Engineer: The target is the bacterial co-chaperonin GroES: MMKVIPLGERLLIKPIKEEKKTEGGIVLPDSAKEKPMKAEVVAVGKIDDDEKFDIKVGDKVIYSKYAGTEIKIDDEDYIIIDVNDILAKIEE

The starting antibody Fv, numbered sequentially along each chain, is: VH: QVQLKESGPGLVQPSQTLSLTCTVSGFSLTSREVNWVRQATGRGLEWMGGVRYNGETFYNSALKSRLTITRDTSKSQVFLKMHSLQSEDTATYYCARVVRFKKYFGIAMAAWGQGTTVTVSS VL: DIQMTQSPASLSASLGETVTIECRASEDILIVLAWYQQKPGKSPQLLIYNAKRLDTGVPSRFSGSGSGTQYSLKINSLQSEDVASYFCQHLGFRGMTFGGGTKLELK

This is the structural model for those sequences.
């Protein structure tokens, strides 16, 4: 498995796309896809100082739409994103 | 040490344009977001708008039609320009830095300037 | 736009009492909420972020709680230096929203 570790105050995230279906199994259009503003953290960037952000692989986050840089790793789409573009960590 | 300091005219006439400067030190504008907040005497805080680490701006919808926020990163300055002043714009104007905390991954306006008072009066 | 409704608008209490200030959001704000203290003639100062996490140097008699749309700030064992105005704030996608504030006075 390839590991990509962002540098600095950045995360590697994978967008979570929520598709809403009707009872007939029909995928709803863009309004249901909404806002690919949810993502899962898949890597946490290395930083120079002693303290790390309290965020870990597997955490779910809400991020600013269109933020970050899209990259493709093993034919899957990911985003490298600055922590300043994360609006919230989802706690469950 | 992180510092923010507001400057500008103290007295402005109605219908004129307000121009304020926030001078920052102890951090880079390219790494942190700065916002403008105002407070009329004896009233609450009103968020006006801000400029993000990457230079994008965002505004309170009630003020957006007459408000422009810009910055000069080489001079560590953020600017506020607001047109068509009225007496209701009399307030203390603050700039504040937004911080992403390492602990708990939290966010808040962690550092504030001392404020500058602007009176709009004919 | 997210609205923040803060109550009460003013509060009178004696030294040593416990007081609670409420803040209600018009929609789920996912604990992205801060509390600020503002003493007369001074700038606001951060007390709490993430709804319940004290900023460095804030006395432990302050505590925050809540989730979803309902949040509160509690001051245990009120002291004279706690005379101030208090504001909640949501920091979100469409910008920032402050509550209307609570002015705390001693009896």
């Amino acid at each position: 498995m390839m590991k990509v570790i962002p540098l600095g105050e950045r995360l590697l995230i994978k967008p979570i796309k929520e598709e809403k279906k009707t009872e007939g199994g029909i995928v709803l259009p863009d309004s249901a896809k909404e806002k690919p503003m949810k993502a899962e953290v898949v890597a946490v960037g290395k930083i120079d100082d002693d303290e790390k952000f309290d965020i870990k692989v597997g955490d779910k986050v809400i991020y600013s739409k269109y933020a970050g840089t899209e990259i493709k790793i093993d034919d899957e789409d990911y985003i490298i994103i600055d922590v300043n573009d994360i609006l919230a960590k989802i706690e469950e | 040490q992180v510092q923010l300091k507001e400057s500008g005219p103290g007295l402005v006439q109605p219908s004129q344009t307000l121009s304020l400067t926030c001078t920052v030190s102890g951090f880079s504008l390219t790494s942190r977001e700065v916002n403008w907040v105002r407070q009329a005497t004896g009233r609450g805080l009103e968020w006006m708008g801000g400029v993000r680490y990457n230079g994008e701006t965002f505004y309170n919808s009630a003020l957006k039609s007459r408000l422009t926020i810009t910055r000069d990163t080489s001079k560590s300055q953020v600017f506020l320009k607001m047109h068509s002043l009225q007496s209701e714009d009399t307030a203390t104007y603050y700039c504040a830095r937004v911080v992403r905390f390492k602990k708990y991954f939290g966010i808040a306006m962690a550092a504030w300037g001392q404020g500058t008072t602007v009176t709009v009066s004919s | 736009d997210i609205q923040m409704t803060q109550s009460p608008a003013s509060l009178s209490a004696s030294l040593g009492e416990t007081v609670t200030i409420e803040c209600r959001a018009s929609e789920d704000i996912l604990i992205v909420l801060a509390w600020y203290q503002q003493k007369p003639g001074k700038s606001p100062q951060l007390l709490i972020y993430n709804a319940k996490r004290l900023d460095t140097g804030v006395p432990s008699r302050f505590s925050g709680s809540g989730s979803g749309t309902q949040y509160s700030l509690k001051i245990n064992s009120l002291q004279s230096e706690d005379v101030a105005s208090y504001f909640c704030q949501h920091l979100g996608f469409r910008g920032m929203t402050f509550g209307g504030g609570t002015k705390l006075e001693l009896k």

Analyst: The complexes are computer models, so every structure and binding outcome is a prediction, not a measurement.

Engineer: What's the verdict on heavy-chain R100Y, F101S, Y104E and F105L together: tighter, looser or the same?

Analyst: Far looser, by prediction, with no reliable pose. In the starting design, CDR-H3 Arg100 hydrogen-bonds to the target's Ile86 backbone, while Phe105 nestles among target Phe53, Ile55, Val83 and Ile86. No single swap can be blamed.

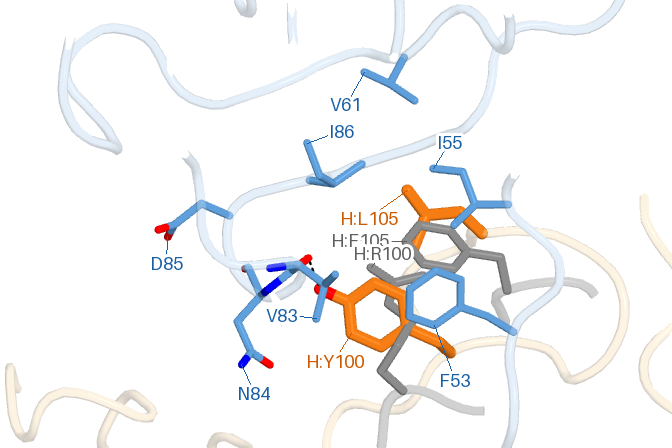
Heavy-chain F105L and R100Y near target Phe53, Val83 and Ile86, with old side chains gray, new ones orange and target residues blue. These views use one predicted model apiece and draw its polar contacts as dashes; a bond that most other predictions lack is treated as absent in the text.

Engineer: Do heavy-chain F101T, Y104I and F105L with light-chain I31F make a stronger or weaker binder?

Analyst: A weaker one in the model. Leu105 keeps target Phe53 and Ile86 but loses Ile55 and Val83, and the other new residues only graze the target. The pose shifts, breaking heavy-chain Lys102's backbone bond to target Asp54.

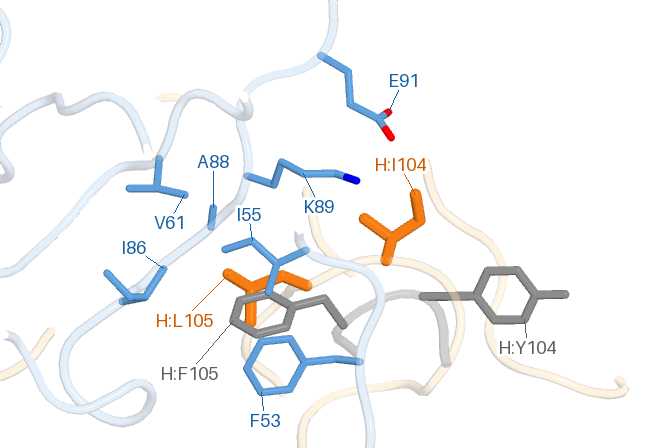
Heavy-chain F105L and Y104I near target Phe53, Ile86 and Glu91.

Engineer: Sort heavy-chain Y53F, R100K and F105R with light-chain V32A: stronger, weaker or no change?

Analyst: Predicted much weaker, without a dependable pose. Putting a charge in Phe105's hydrophobic site is a plausible cause, though not isolated.

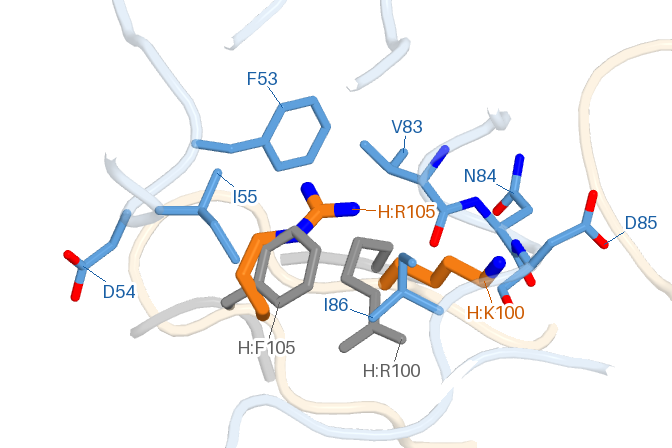
Heavy-chain F105R and R100K, overlaid on the earlier pose, near target Phe53, Ile55 and Ile86.

Engineer: Your verdict on heavy-chain R52P, R100G and K102N with light-chain F93Y?

Analyst: Far looser, as modelled, and the placement is uncertain. The mutant removes Arg52's salt bridge to target Asp85 and Lys102's to Asp49. Shedding positive charge probably suits this acidic surface poorly.

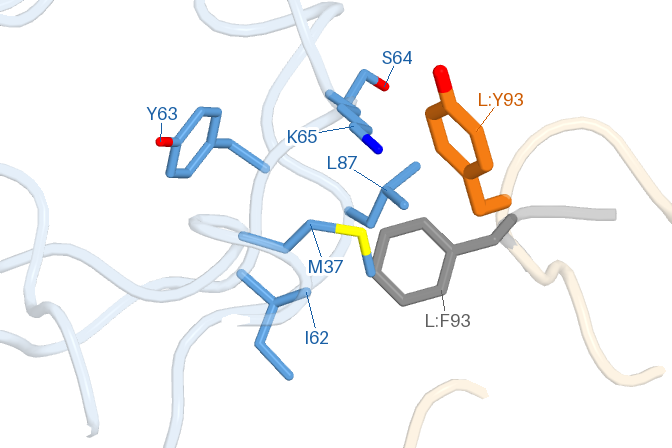
Light-chain F93Y, overlaid on the earlier pose, near target Tyr63 and Leu87.

Engineer: Is heavy-chain R100Y alone stronger or weaker than the best design so far?

Analyst: Weaker, by prediction. Tyr100 still lies against target Phe53 and bonds to Asn84, but arginine's bond to the Ile86 backbone goes. The pose shifts, and heavy-chain Tyr104 loses its bond to target Asp54.

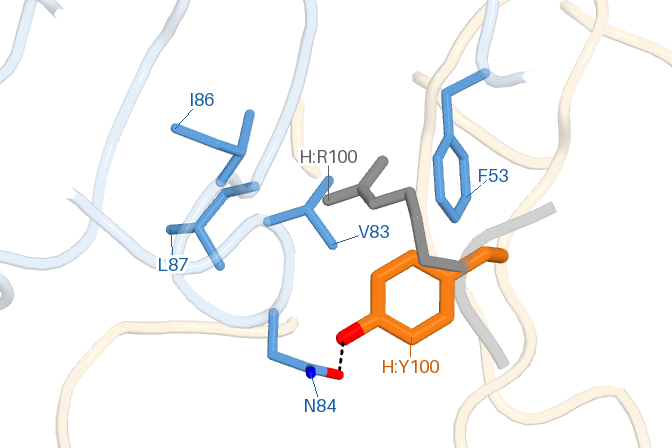
Heavy-chain R100Y near target Phe53, Asn84 and Ile86.

Engineer: Which bin does heavy-chain Y53F fall in?

Analyst: Predicted weaker. This CDR-H2 tyrosine rests on target Asp82, Asn84 and Asp85, hydrogen-bonding to Asp85. Phenylalanine only brushes Asp85 and the pose moves, suggesting that the hydroxyl anchors the ring on this polar patch.

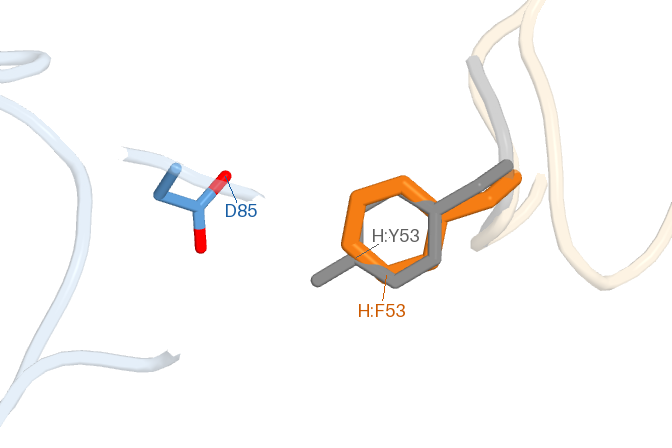
Heavy-chain Y53F beside target Asp85, with the old binder overlaid on the new pose.

Engineer: Tighter or looser with heavy-chain V99T and Y104H plus light-chain D55H and F93P?

Analyst: About the same in the model. In a shifted pose, Pro93 trades target Tyr63 and Leu87 for Ser64, while His104 bonds to Glu91 instead of Asp54. Gains may offset losses. The other swapped positions make no lasting contact.

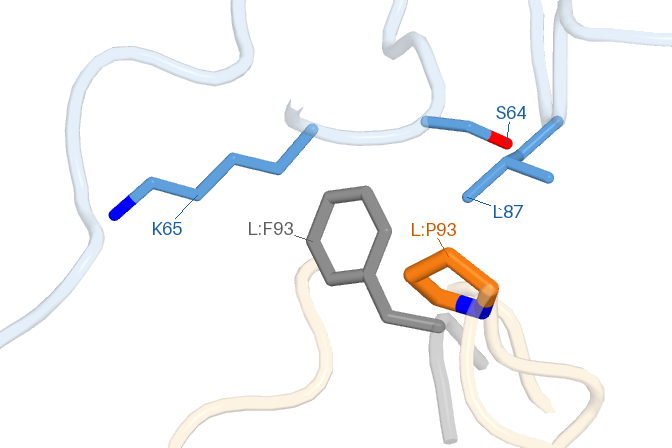
Light-chain F93P near target Ser64 and Leu87, with the old binder overlaid on the new pose.

Engineer: Which describes heavy-chain R52F, Y53F and K102R with light-chain I31M, stronger or weaker?

Analyst: Much weaker, by prediction, with no trustworthy pose. Both CDR-H2 side chains that bonded to target Asp85 become nonpolar, a likely cost, though the other swaps may contribute.

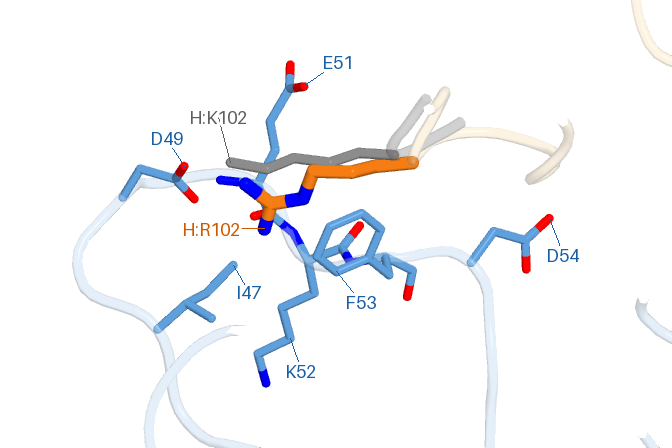
Heavy-chain K102R, overlaid on the earlier pose, near target Asp49, Phe53 and Asp54.

Engineer: How would you sort heavy-chain Y104G?

Analyst: Essentially no predicted change. Tyr104 bonds to target Asp54 through its backbone, and glycine stays in light contact there. The ring seems dispensable.

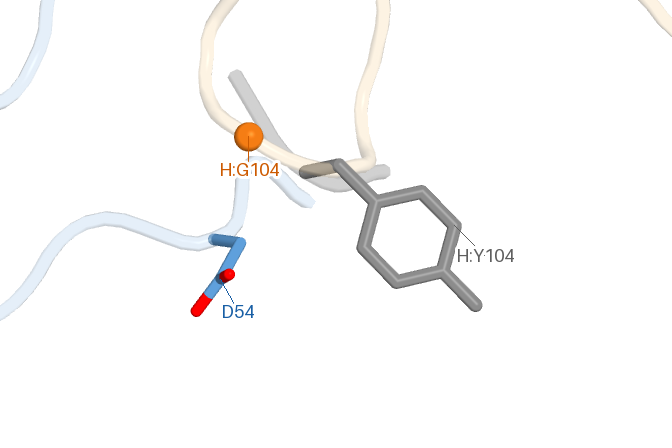
Heavy-chain Y104G beside target Asp54.

Engineer: What's the verdict on heavy-chain V98R?

Analyst: Tighter in the model, so it becomes the best design so far. Val98 had no stable contact, and arginine just reaches target Leu87. Light-chain Phe93 gains target Glu34 and Pro36, so the benefit may be indirect.

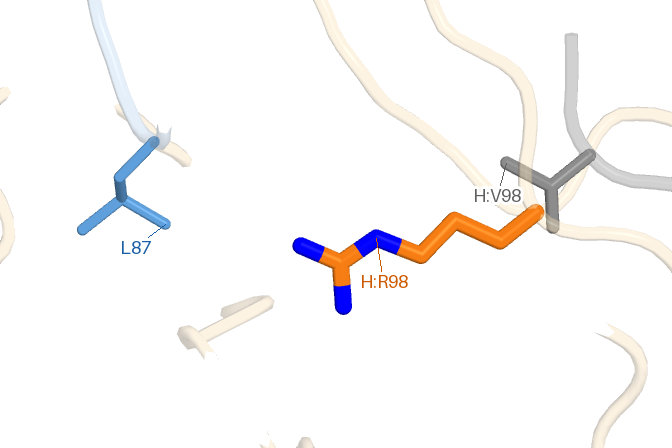
Heavy-chain V98R beside target Leu87.

Engineer: With Arg98 carried forward, are heavy-chain R32K and Y53W plus light-chain L30I and F93D stronger or weaker?

Analyst: Predicted far weaker. Lys32 loses arginine's salt bridge to target Glu9, and Trp53 only skims Asn84 and Asp85. Ile30 keeps target Ile62, but Asp93 holds only Ser64, giving up a broad patch that includes Pro36 and Leu87.

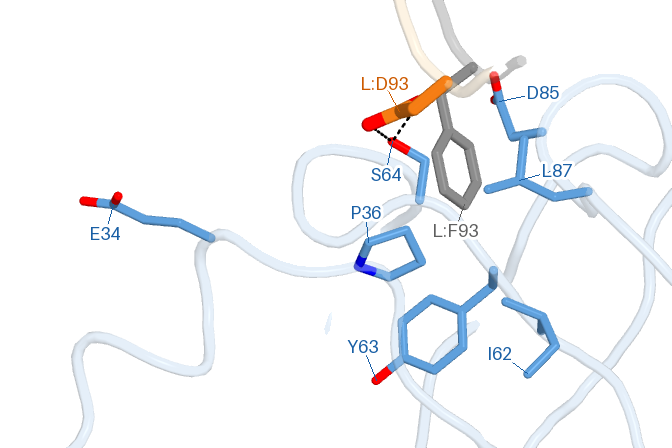
Light-chain F93D near target Pro36, Ser64 and Leu87.

Engineer: Which bin for light-chain F93P alone?

Analyst: Much weaker, as modelled. Proline keeps target Ser64 and Leu87 but loses Glu34, Pro36 and Tyr63. It was tolerated earlier among other swaps, so perhaps those compensated, or the ring matters more with Arg98 present.

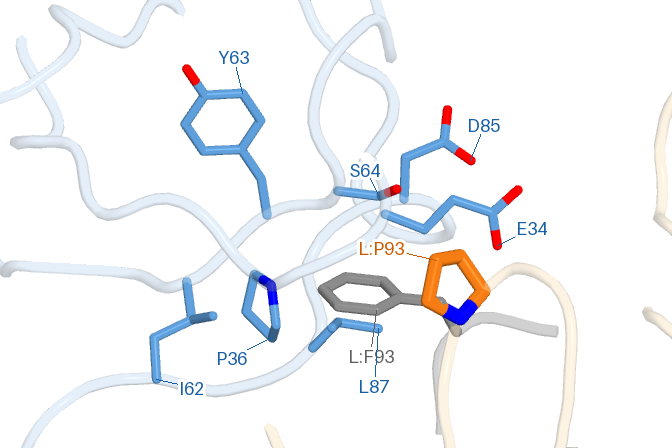
Light-chain F93P near target Glu34, Pro36, Tyr63 and Leu87.

Engineer: Tighter, looser or the same with only heavy-chain F105L?

Analyst: Far looser by prediction, and no convincing pose emerges. Phenylalanine spans target Phe53, Ile55, Val83, Ile86 and Lys89. Leucine is hydrophobic too, so the site probably needs the larger, flat ring.

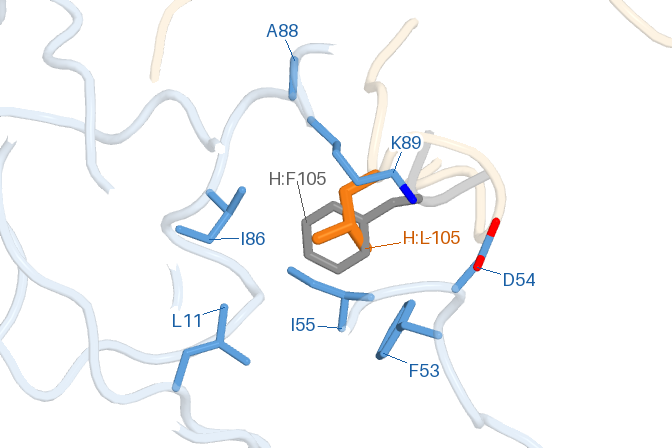
Heavy-chain F105L near target Phe53, Ile55 and Ile86.

Engineer: Does heavy-chain Y104I alone give a stronger or weaker binder?

Analyst: A much weaker one in the model. The backbone bond to target Asp54 goes, as do heavy-chain Arg100's bonds to the target's Val83 and Ile86 backbone. Since glycine and histidine were tolerated in earlier mutants, isoleucine's branching near the backbone may distort the loop.

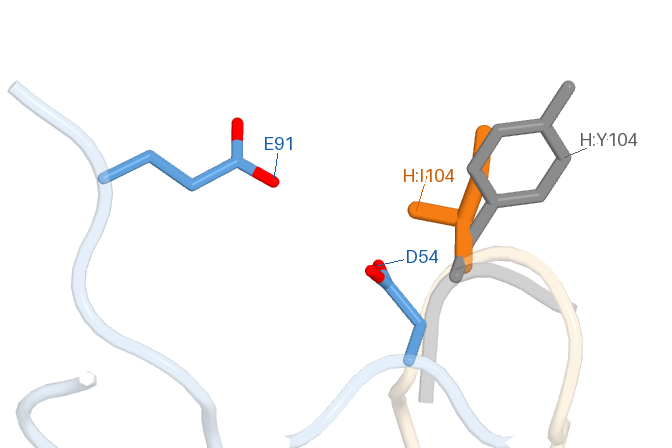
Heavy-chain Y104I near target Asp54 and Glu91.

Engineer: Where does heavy-chain F101L sort?

Analyst: Predicted far weaker. Phe101 merely grazes target Phe53, so losing that contact hardly explains it. Heavy-chain Arg100 again lets go of the target backbone and pairs with Glu9, hinting that Phe101 shapes CDR-H3.

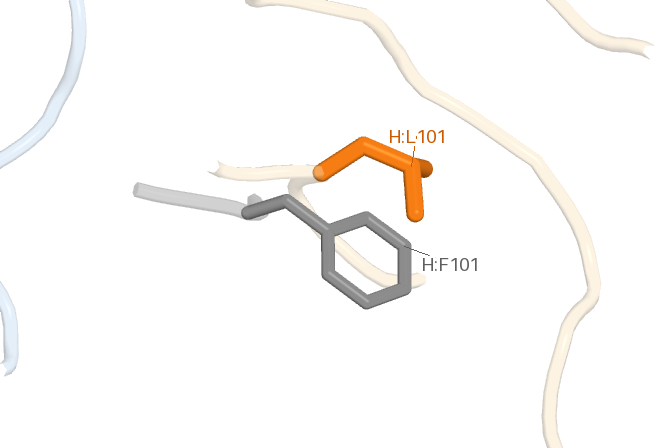
Heavy-chain F101L, with no target residue close enough to draw.

Engineer: Your verdict on light-chain L30M?

Analyst: About the same, as computed. Both hydrophobic side chains sit against target Ile62 in much the same role.

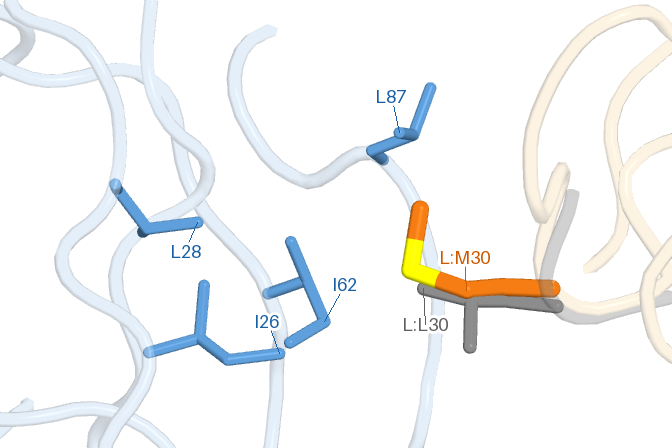
Light-chain L30M near target Ile62 and Leu87.

Engineer: Stronger or weaker for heavy-chain R100Y with light-chain N50S, R53Y and M96Y?

Analyst: Stronger by prediction, and all are kept. Tyr100 gives up arginine's backbone bonds but hydrogen-bonds to target Glu9 and covers Phe53, Val83 and Asn84. Light-chain Tyr53 adds a bond to target Glu91, while Ser50 and Tyr96 make no lasting contact. Heavy-chain Arg98 now bonds to the target's Asn84 backbone, though Arg52 loses its salt bridge to Asp85. R100Y alone hurt the starting design, so its fit may depend on Arg98 or the light-chain swaps, and none earns sole credit.

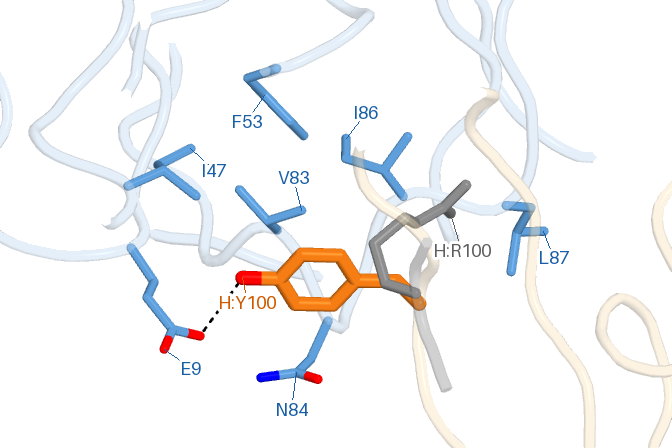
Heavy-chain R100Y near target Glu9, Phe53, Val83 and Asn84.

Engineer: Which design is best overall?

Analyst: That mutant, with heavy-chain V98R and R100Y and light-chain N50S, R53Y and M96Y. It is predicted to bind far better than the start, with a confidently modelled interface.

Its sequence is: VH: QVQLKESGPGLVQPSQTLSLTCTVSGFSLTSREVNWVRQATGRGLEWMGGVRYNGETFYNSALKSRLTITRDTSKSQVFLKMHSLQSEDTATYYCARRVYFKKYFGIAMAAWGQGTTVTVSS VL: DIQMTQSPASLSASLGETVTIECRASEDILIVLAWYQQKPGKSPQLLIYSAKYLDTGVPSRFSGSGSGTQYSLKINSLQSEDVASYFCQHLGFRGYTFGGGTKLELK

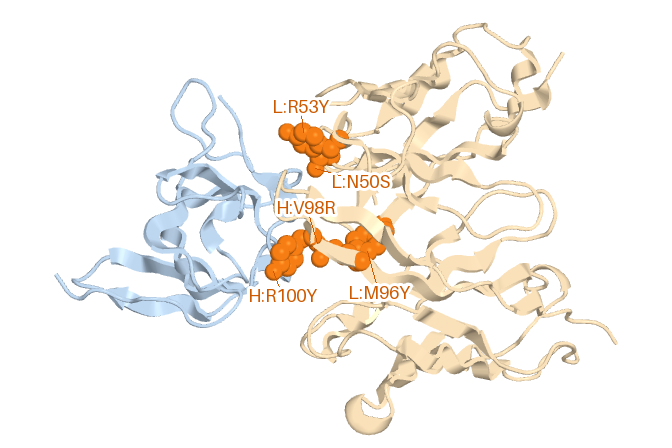
The final complex, with the target pale blue, the binder pale orange and side chains that differ from the start as orange spheres.

Engineer: What does this target want from a binder?

Analyst: The predictions favor aromatic rings on its hydrophobic patches: heavy-chain Phe105 among target Phe53, Ile55, Val83 and Ile86, and light-chain Phe93 on Pro36 and Leu87. Light-chain position 30 takes leucine or methionine against target Ile62.

Around those, they favor hydrogen-bond donors and positive charges. Heavy-chain Tyr53 meets target Asp85, Arg32 meets Glu9, Arg98 reaches the Asn84 backbone, and Lys102 pairs with Asp48 while its backbone holds Asp54. Tyrosines at heavy-chain 100 and light-chain 53 bond to target Glu9 and Glu91, but are favored only as part of the final combination.

They argue against removing heavy-chain Tyr53's hydroxyl, shrinking Phe105, or putting proline at light-chain 93 alone. They also disfavor leucine at heavy-chain 101 and isoleucine at 104, where side chains with little target contact may still set the shape of CDR-H3.